# Shaping a minibinder for a GrdX family protein

How does a binder cover greasy side chains while accommodating the charges among them? This site on a GrdX family protein from Phoenicibacter congonensis mixes nonpolar and acidic helical residues with loops bearing lysines and tryptophans.

Target sequence: MQTWGFAVSVEGGEMKKFKIITNNPRVRDTYQDEYEVVFLDVTIKEIMQTVRDLCAEGYELLTHPLSGSVKPGETPYKSVLVSQHKGQTTDINGYRLAESAMSACDKFAPMHKDWSPGVLDDFQLVDYTLISSGIESAIA

Starting binder, 74 residues: DEEELSASEKELLEILESRARDIIERVESYPAETRREMIKLAEVIMHILERYGGLSPSIKKAFYAFLAAFRKKQ

Folding the sequences together gives this model.
Amino acid sequence: MQTWGFAVSVEGGEMKKFKIITNNPRVRDTYQDEYEVVFLDVTIKEIMQTVRDLCAEGYELLTHPLSGSVKPGETPYKSVLVSQHKGQTTDINGYRLAESAMSACDKFAPMHKDWSPGVLDDFQLVDYTLISSGIESAIA
Amino acid sequence: DEEELSASEKELLEILESRARDIIERVESYPAETRREMIKLAEVIMHILERYGGLSPSIKKAFYAFLAAFRKKQ
């Protein structure tokens, strides 16, 4: 059973904030004026590597990296929420989930690379739909 | 046949149809909040599929029946 899709709501909300790690320009453009967005024009695997490294530093992973039945080889875009501030110790669970996602990326290479701009827009919309739901859960 | 779909469009449709099927297969295993997220995702997927005109009316009807049934057991 998976608990993906919303942040753990242990705090009333001021110190528990998030930032968005994404390669999706639609997500960047939608949220950059409201939240901290780390936009990286990179592959999904590189997004997961960034998330893994953040977890090692003490940031908490707040959304599941392979959410929504999205497989790494079937979309170029991924967005993830992590805590805005790092804690004192590694988020071990987040670290392991990110590494599992990186392994999945290797398993599904090669990915189709010649998608048209219209198709890329649709992939962006799918990823945006997932992360917007995660954000709504995090602020509820 | 009206409009010919490009190779990219055909691949997108195949991927999105697979996504919708995966959602339907897993719907009962999700917590309530996750089910709402999956309904929203499935609705977006169907909107994209409809824009391309790539599904028969019977397949579209089956997908909407799945979505409607999914919403009812909230």

All structures and binding effects described here are computed, not measured. Substitutions are always in the binder, and the partners they touch are the target's. Each round builds on, and is compared with, the best design so far.

## Round 1: lysine in place of Ile15 and Arg19, aspartate of Glu33, glutamine of Glu37

Ile15 touches target Glu74 and Phe123; Arg19 meets Ser69, Val70 and Glu74; Glu37 touches Ser133; Glu33 has no steady partner. What does changing them together do?

Prediction: The variant is a far poorer predicted binder, with no reliable placement. Charging the nonpolar position 15 may contribute, but no substitution is isolated.

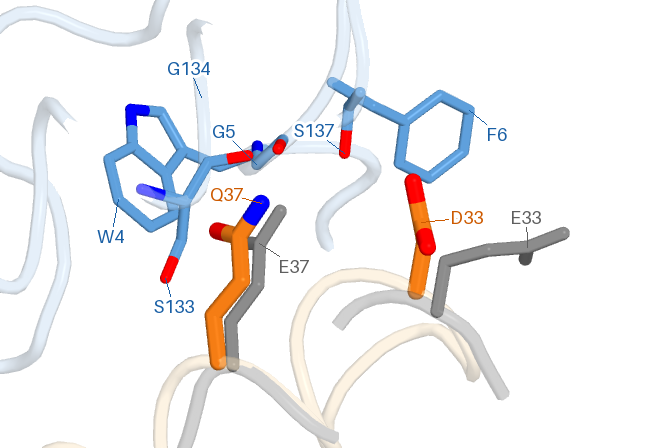
Gln37 and Asp33 overlaid on the earlier pose near target Phe6, Ser133 and Ser137, with old side chains gray, new ones orange and target residues blue. Each close-up shows one of several predicted models, with close polar atoms joined by dashes; only those that persist from model to model count as bonds in the text.

## Round 2: alanine in place of Arg19

In helix 1, Arg19 hydrogen-bonds to the target's Ser69 backbone and pairs with Glu74, but lies near positive Lys71. How does a methyl group compare?

Prediction: Alanine comes out ahead and is carried forward. It still rests against Ser69 and Val70. Relief from repulsion or crowding plausibly outweighs the lost polar bonds.

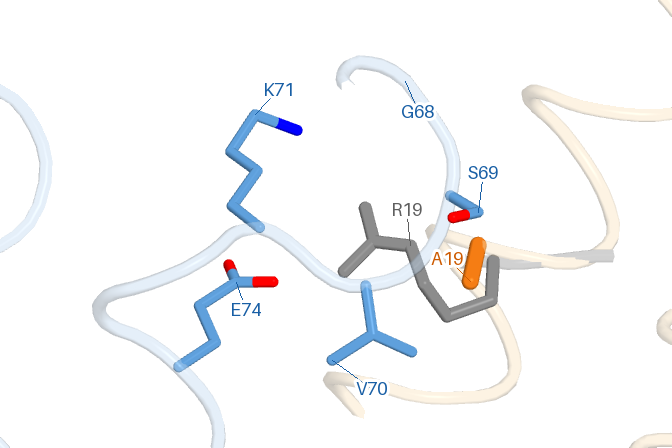
Alanine in place of Arg19, beside target Ser69, Val70, Lys71 and Glu74.

## Round 3: methionine in place of Glu37

Glu37, in helix 2, lies against target Ser133. Does its charge matter?

Prediction: Computed binding is about unchanged, so glutamate stays. Methionine touches Ser133 and adds Phe6, without evident benefit.

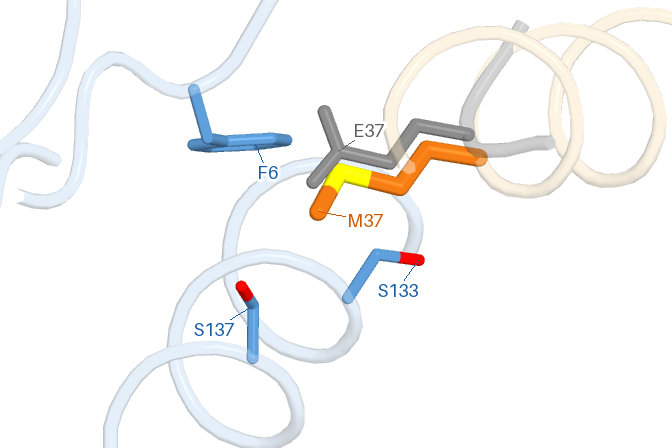
Methionine in place of Glu37, near target Phe6 and Ser133.

## Round 4: glutamate in place of Arg51

Arg51, in helix 2, forms a salt bridge with target Asp122. What follows from reversing its charge?

Prediction: The reversal is computed to be strongly unfavorable, leaving no dependable pose. Two facing acids probably turn attraction into repulsion.

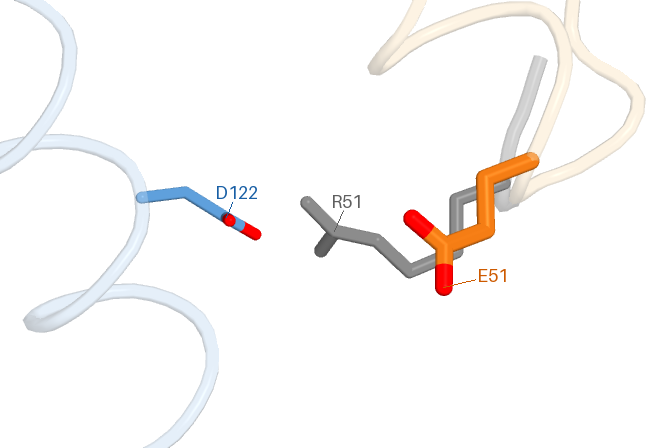
Glutamate in place of Arg51, overlaid on the earlier pose near target Asp122.

## Round 5: leucine in place of Ser8, valine of Ile15 and Ile23, phenylalanine of Tyr52

Ser8 hydrogen-bonds to the target's Ser116 backbone, and Tyr52 to Asp122. Ile15 touches Val70 and Glu74; Ile23 touches Ser69. How do fewer hydroxyls and shorter branches fare?

Prediction: This design falls far behind, its placement uncertain. Lost hydrogen bonding and looser packing could both contribute.

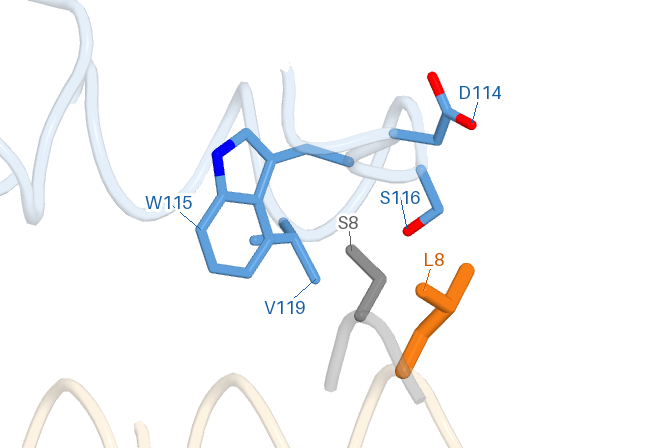
Leucine in place of Ser8, near target Trp115 and Ser116.

## Round 6: alanine in place of Leu12, leucine of Ile15, histidine of Tyr30, glutamine of Arg51

Leu12 nestles against target Val119, Asp122 and Phe123, and Ile15 against Val70 and Glu74. Arg51 pairs with Asp122; loop residue Tyr30 lacks a steady partner. What happens?

Prediction: Modelled binding is much poorer, and no convincing complex emerges. Shrinking Leu12 and neutralizing Arg51 are plausible, unseparated causes.

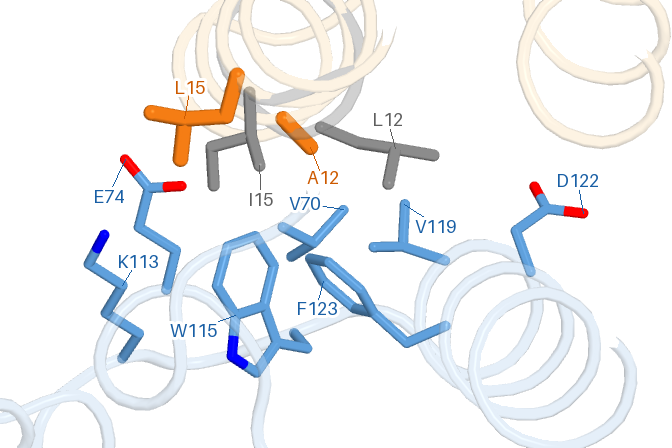
Ala12 and Leu15 overlaid on the earlier pose near target Val70, Val119 and Phe123.

## Round 7: asparagine in place of Leu41

Leu41, in helix 2, sits against target Thr129 and Leu130. How does a similarly sized amide compare?

Prediction: Asparagine comes out behind. It retains only the Leu130 contact, and probably sheds water without gaining compensating hydrogen bonds.

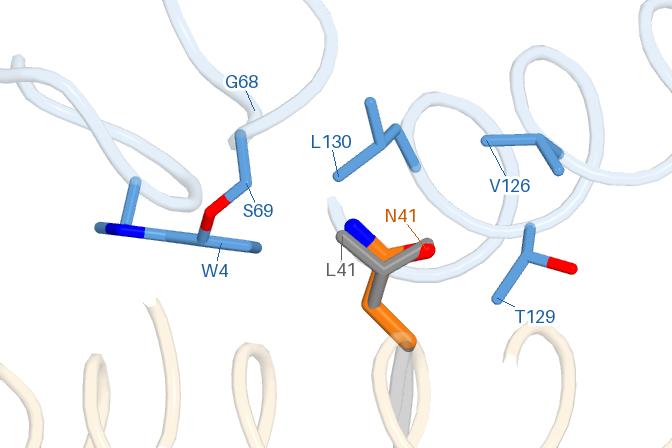
Asparagine in place of Leu41, near target Thr129 and Leu130.

## Round 8: arginine in place of Glu9, phenylalanine of Leu12, methionine of Glu37, proline of Ile48

Glu9 grazes target Val119, Leu12 meets Val119, Asp122 and Phe123, Glu37 touches Ser133, and Ile48 touches Asp122. How does this combination fare?

Prediction: It is computed to be highly unfavorable, with no settled pose. Proline may disrupt helix 2, and phenylalanine may crowd its neighbors; Met37 alone makes little difference.

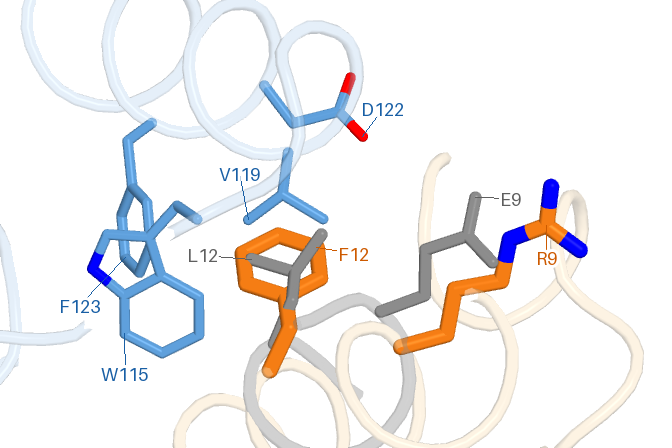
The Phe12 and Arg9 substitutions near target Val119 and Phe123.

## Round 9: proline in place of Ser8 and Ile48, aspartate of Glu11, glycine of Ala19

Ser8 and Glu11 touch target Trp115, and Glu11 pairs with Lys113. Ala19 meets Ser69 and Val70; Ile48 meets Asp122. What do these helical substitutions do?

Prediction: They give a much poorer predicted binder that cannot be reliably placed. Proline and glycine generally destabilize helices, which may apply here.

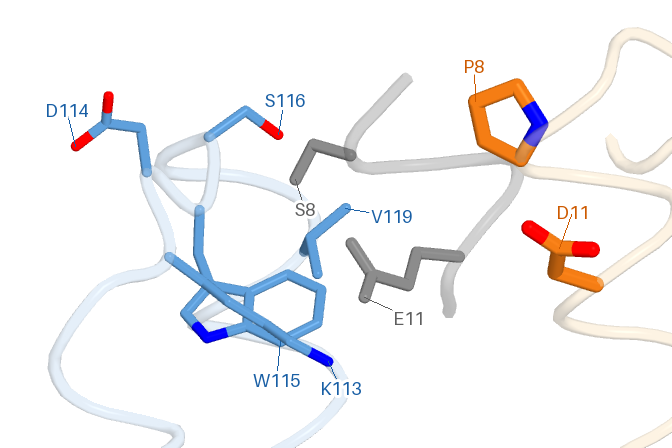
Pro8 and Asp11 overlaid on the earlier pose near target Lys113 and Trp115.

## Round 10: serine in place of Glu9

Glu9, in helix 1, only brushes target Val119. What does a smaller, neutral residue change?

Prediction: Serine comes out behind. It brushes Val119 too, so the contacts do not explain the result.

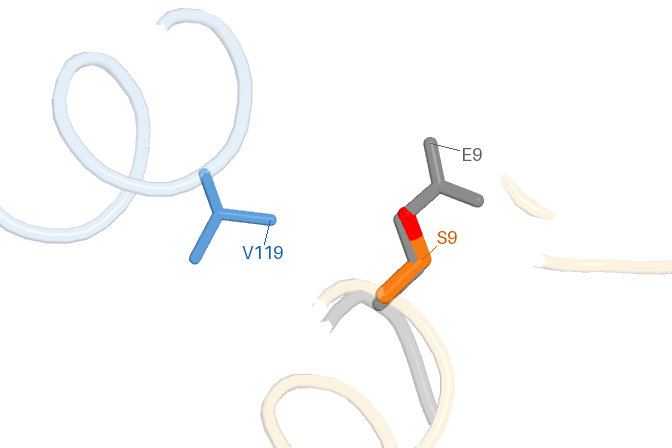
Serine in place of Glu9, near target Val119.

## Round 11: lysine in place of Arg26, aspartate of Glu37, tryptophan of Met38, isoleucine of Val44

Arg26 grazes target Gly68, and Met38 grazes Leu130. Glu37 touches Ser133; Val44 meets Leu125 and Thr129. What does reshaping this surface do?

Prediction: Computed binding drops sharply. Ile44 keeps its partners, and Trp38 and Asp37 reach Phe6, but Lys26 has no steady contact and binder Ala19 loses Val70. Asp37 also approaches target Glu136, so repulsion may compound the added bulk.

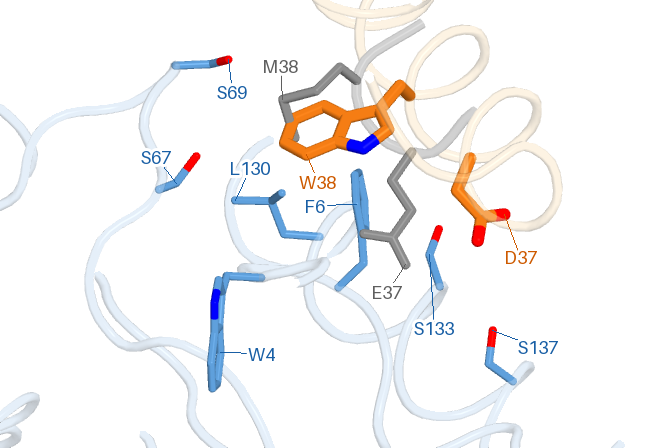
The Asp37 and Trp38 substitutions near target Phe6, Leu130 and Ser133.

## Round 12: aspartate in place of Ser8, tyrosine of Met38, asparagine of Lys40, threonine of Val44

Ser8 meets target Trp115 and Ser116, Met38 grazes Leu130, Lys40 pairs with Glu136, and Val44 touches Leu125 and Thr129. How do different polar groups fare?

Prediction: The variant comes out about level and is not kept. Asp8, Tyr38, Asn40 and Thr44 add hydrogen bonds to Ser116, the Gly68 backbone, Ser133 and Thr129, respectively. Losing the salt bridge and binder Leu41's contact with Thr129 may offset them.

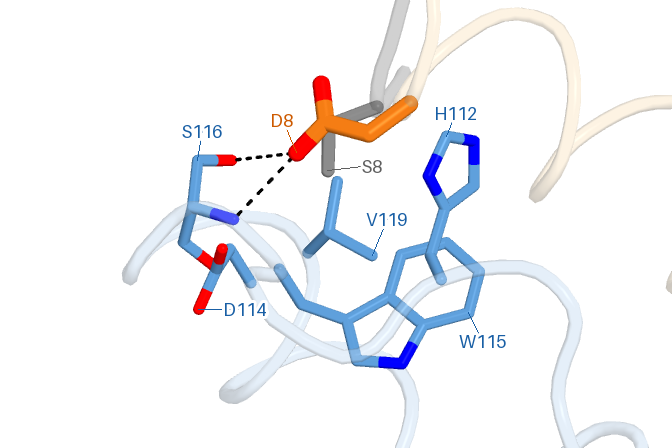
Aspartate in place of Ser8, near target Trp115 and Ser116.

## Round 13: methionine in place of Leu12, tyrosine of Ile15, glutamine of Leu41, alanine of Ile48

Leu12 covers target Val119 and Phe123, Ile15 meets Val70 and Glu74, Leu41 meets Thr129 and Leu130, and Ile48 touches Asp122. What follows from replacing these branched side chains?

Prediction: The design lands far behind, without a trustworthy pose. Disrupted nonpolar packing across both helices is a likely reason.

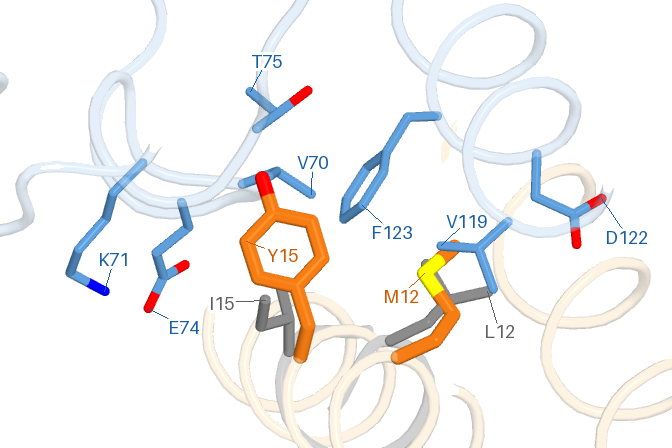
Tyr15 and Met12 overlaid on the earlier pose near target Glu74, Val119 and Phe123.

## Round 14: valine in place of Ile23

Ile23, in helix 1, rests on target Ser69. Does one carbon matter?

Prediction: Valine makes a poorer predicted binder. It scarcely reaches Ser69, and binder Leu41 loses Thr129, suggesting that isoleucine's length helps seat the binder.

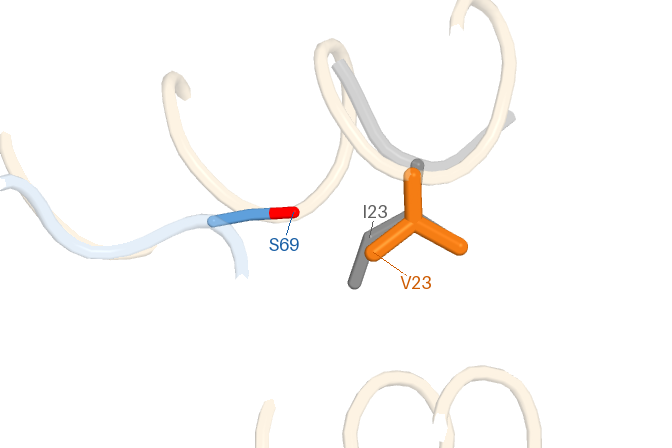
Valine in place of Ile23, near target Ser69.

## Round 15: phenylalanine in place of Arg26, glutamine of Glu33, glycine of Glu37, alanine of Ile48

Arg26 grazes target Gly68, Glu33 hydrogen-bonds to Ser137, Glu37 touches Ser133, and Ile48 touches Asp122. What is the combined effect?

Prediction: The set is computed to be very unfavorable, and its pose is uncertain. Glycine may loosen helix 2 while alanine removes packing.

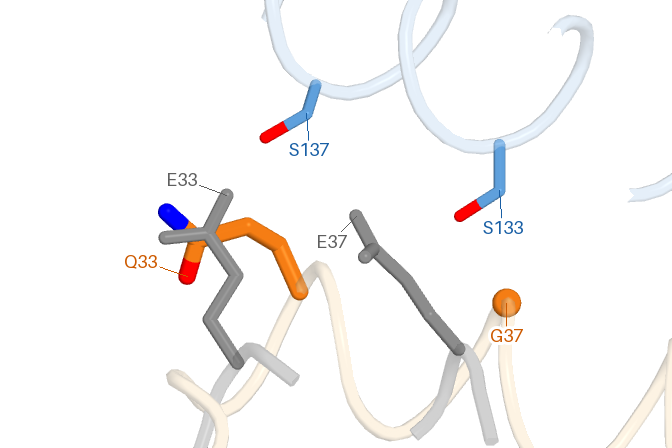
The Gln33 and Gly37 substitutions near target Ser133 and Ser137.

## Round 16: aspartate in place of Ser8, glutamate of Asp22, proline of Ser29, methionine of Glu37

Ser8 meets target Trp115 and the Ser116 backbone, Asp22 grazes Ser69, and Glu37 touches Ser133. Loop residue Ser29 has no steady partner. How does this set compare?

Prediction: It is a better predicted binder, and all four substitutions are kept. Asp8 adds a hydrogen bond to Ser116, Glu22 pairs with Lys71, and Met37 adds Leu130; Pro29 makes no steady contact. Glutamate's longer reach may help, but no substitution can be credited alone.

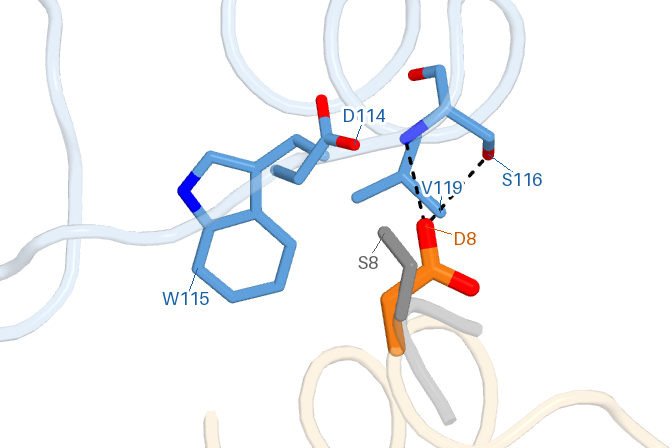
Aspartate in place of Ser8, beside target Trp115, Ser116 and Val119.

## Round 17: phenylalanine in place of Asp8, isoleucine of Arg26, leucine of Pro31, tryptophan of Thr34

Asp8 touches target Trp115 and hydrogen-bonds to Ser116; Thr34 touches Trp4. Loop residues Arg26 and Pro31 lack steady partners. What do greasier side chains bring?

Prediction: The variant comes out far behind, with no well-defined complex. Lost hydrogen bonding at position 8 or crowding at 34 could be responsible.

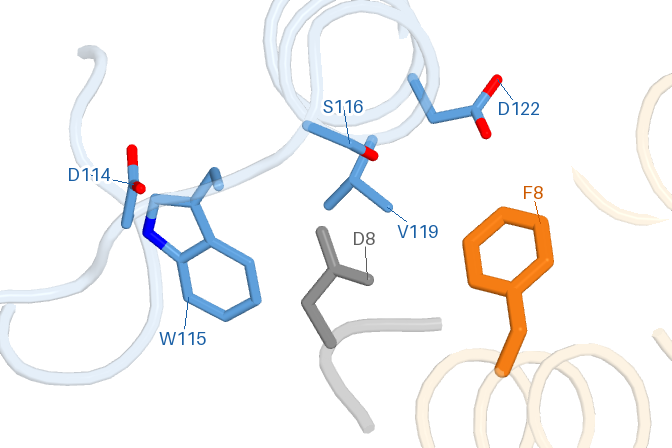
Phenylalanine in place of Asp8, overlaid on the earlier pose near target Trp115 and Ser116.

## What this target wants

The best design comes from round 16 and carries Asp8, Ala19, Glu22, Pro29 and Met37. It is a far better predicted binder than the start, with a confidently modelled interface.

Final sequence: DEEELSADEKELLEILESAAREIIERVEPYPAETRRMMIKLAEVIMHILERYGGLSPSIKKAFYAFLAAFRKKQ

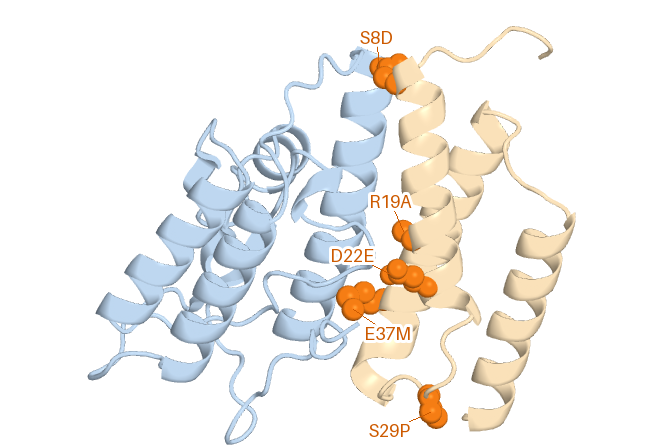
The final complex, with the target pale blue, the binder pale orange and substituted side chains as orange spheres.

The predictions favor branched nonpolar side chains along both binder helices: Leu12 and Ile15 around target Phe123, Ile23 on Ser69, and Leu41, Val44 and Ile48 along the stretch from Asp122 to Leu130. Single substitutions support Ile23 and Leu41; the others change only in groups.

Around this core, they favor small Ala19 beside target Ser69 and Val70, and positive Arg51 facing Asp122. The model also pairs binder Glu11, Glu22 and Lys40 with target Lys113, Lys71 and Glu136, while binder Asp8 and Tyr52 hydrogen-bond to Ser116 and Asp122.

The predictions discourage glutamate at binder position 51, asparagine at 41, valine at 23 and serine at 9. Less directly, they argue against proline or glycine in these helices and greasy residues at 8. Extra contacts alone do not ensure better predicted binding.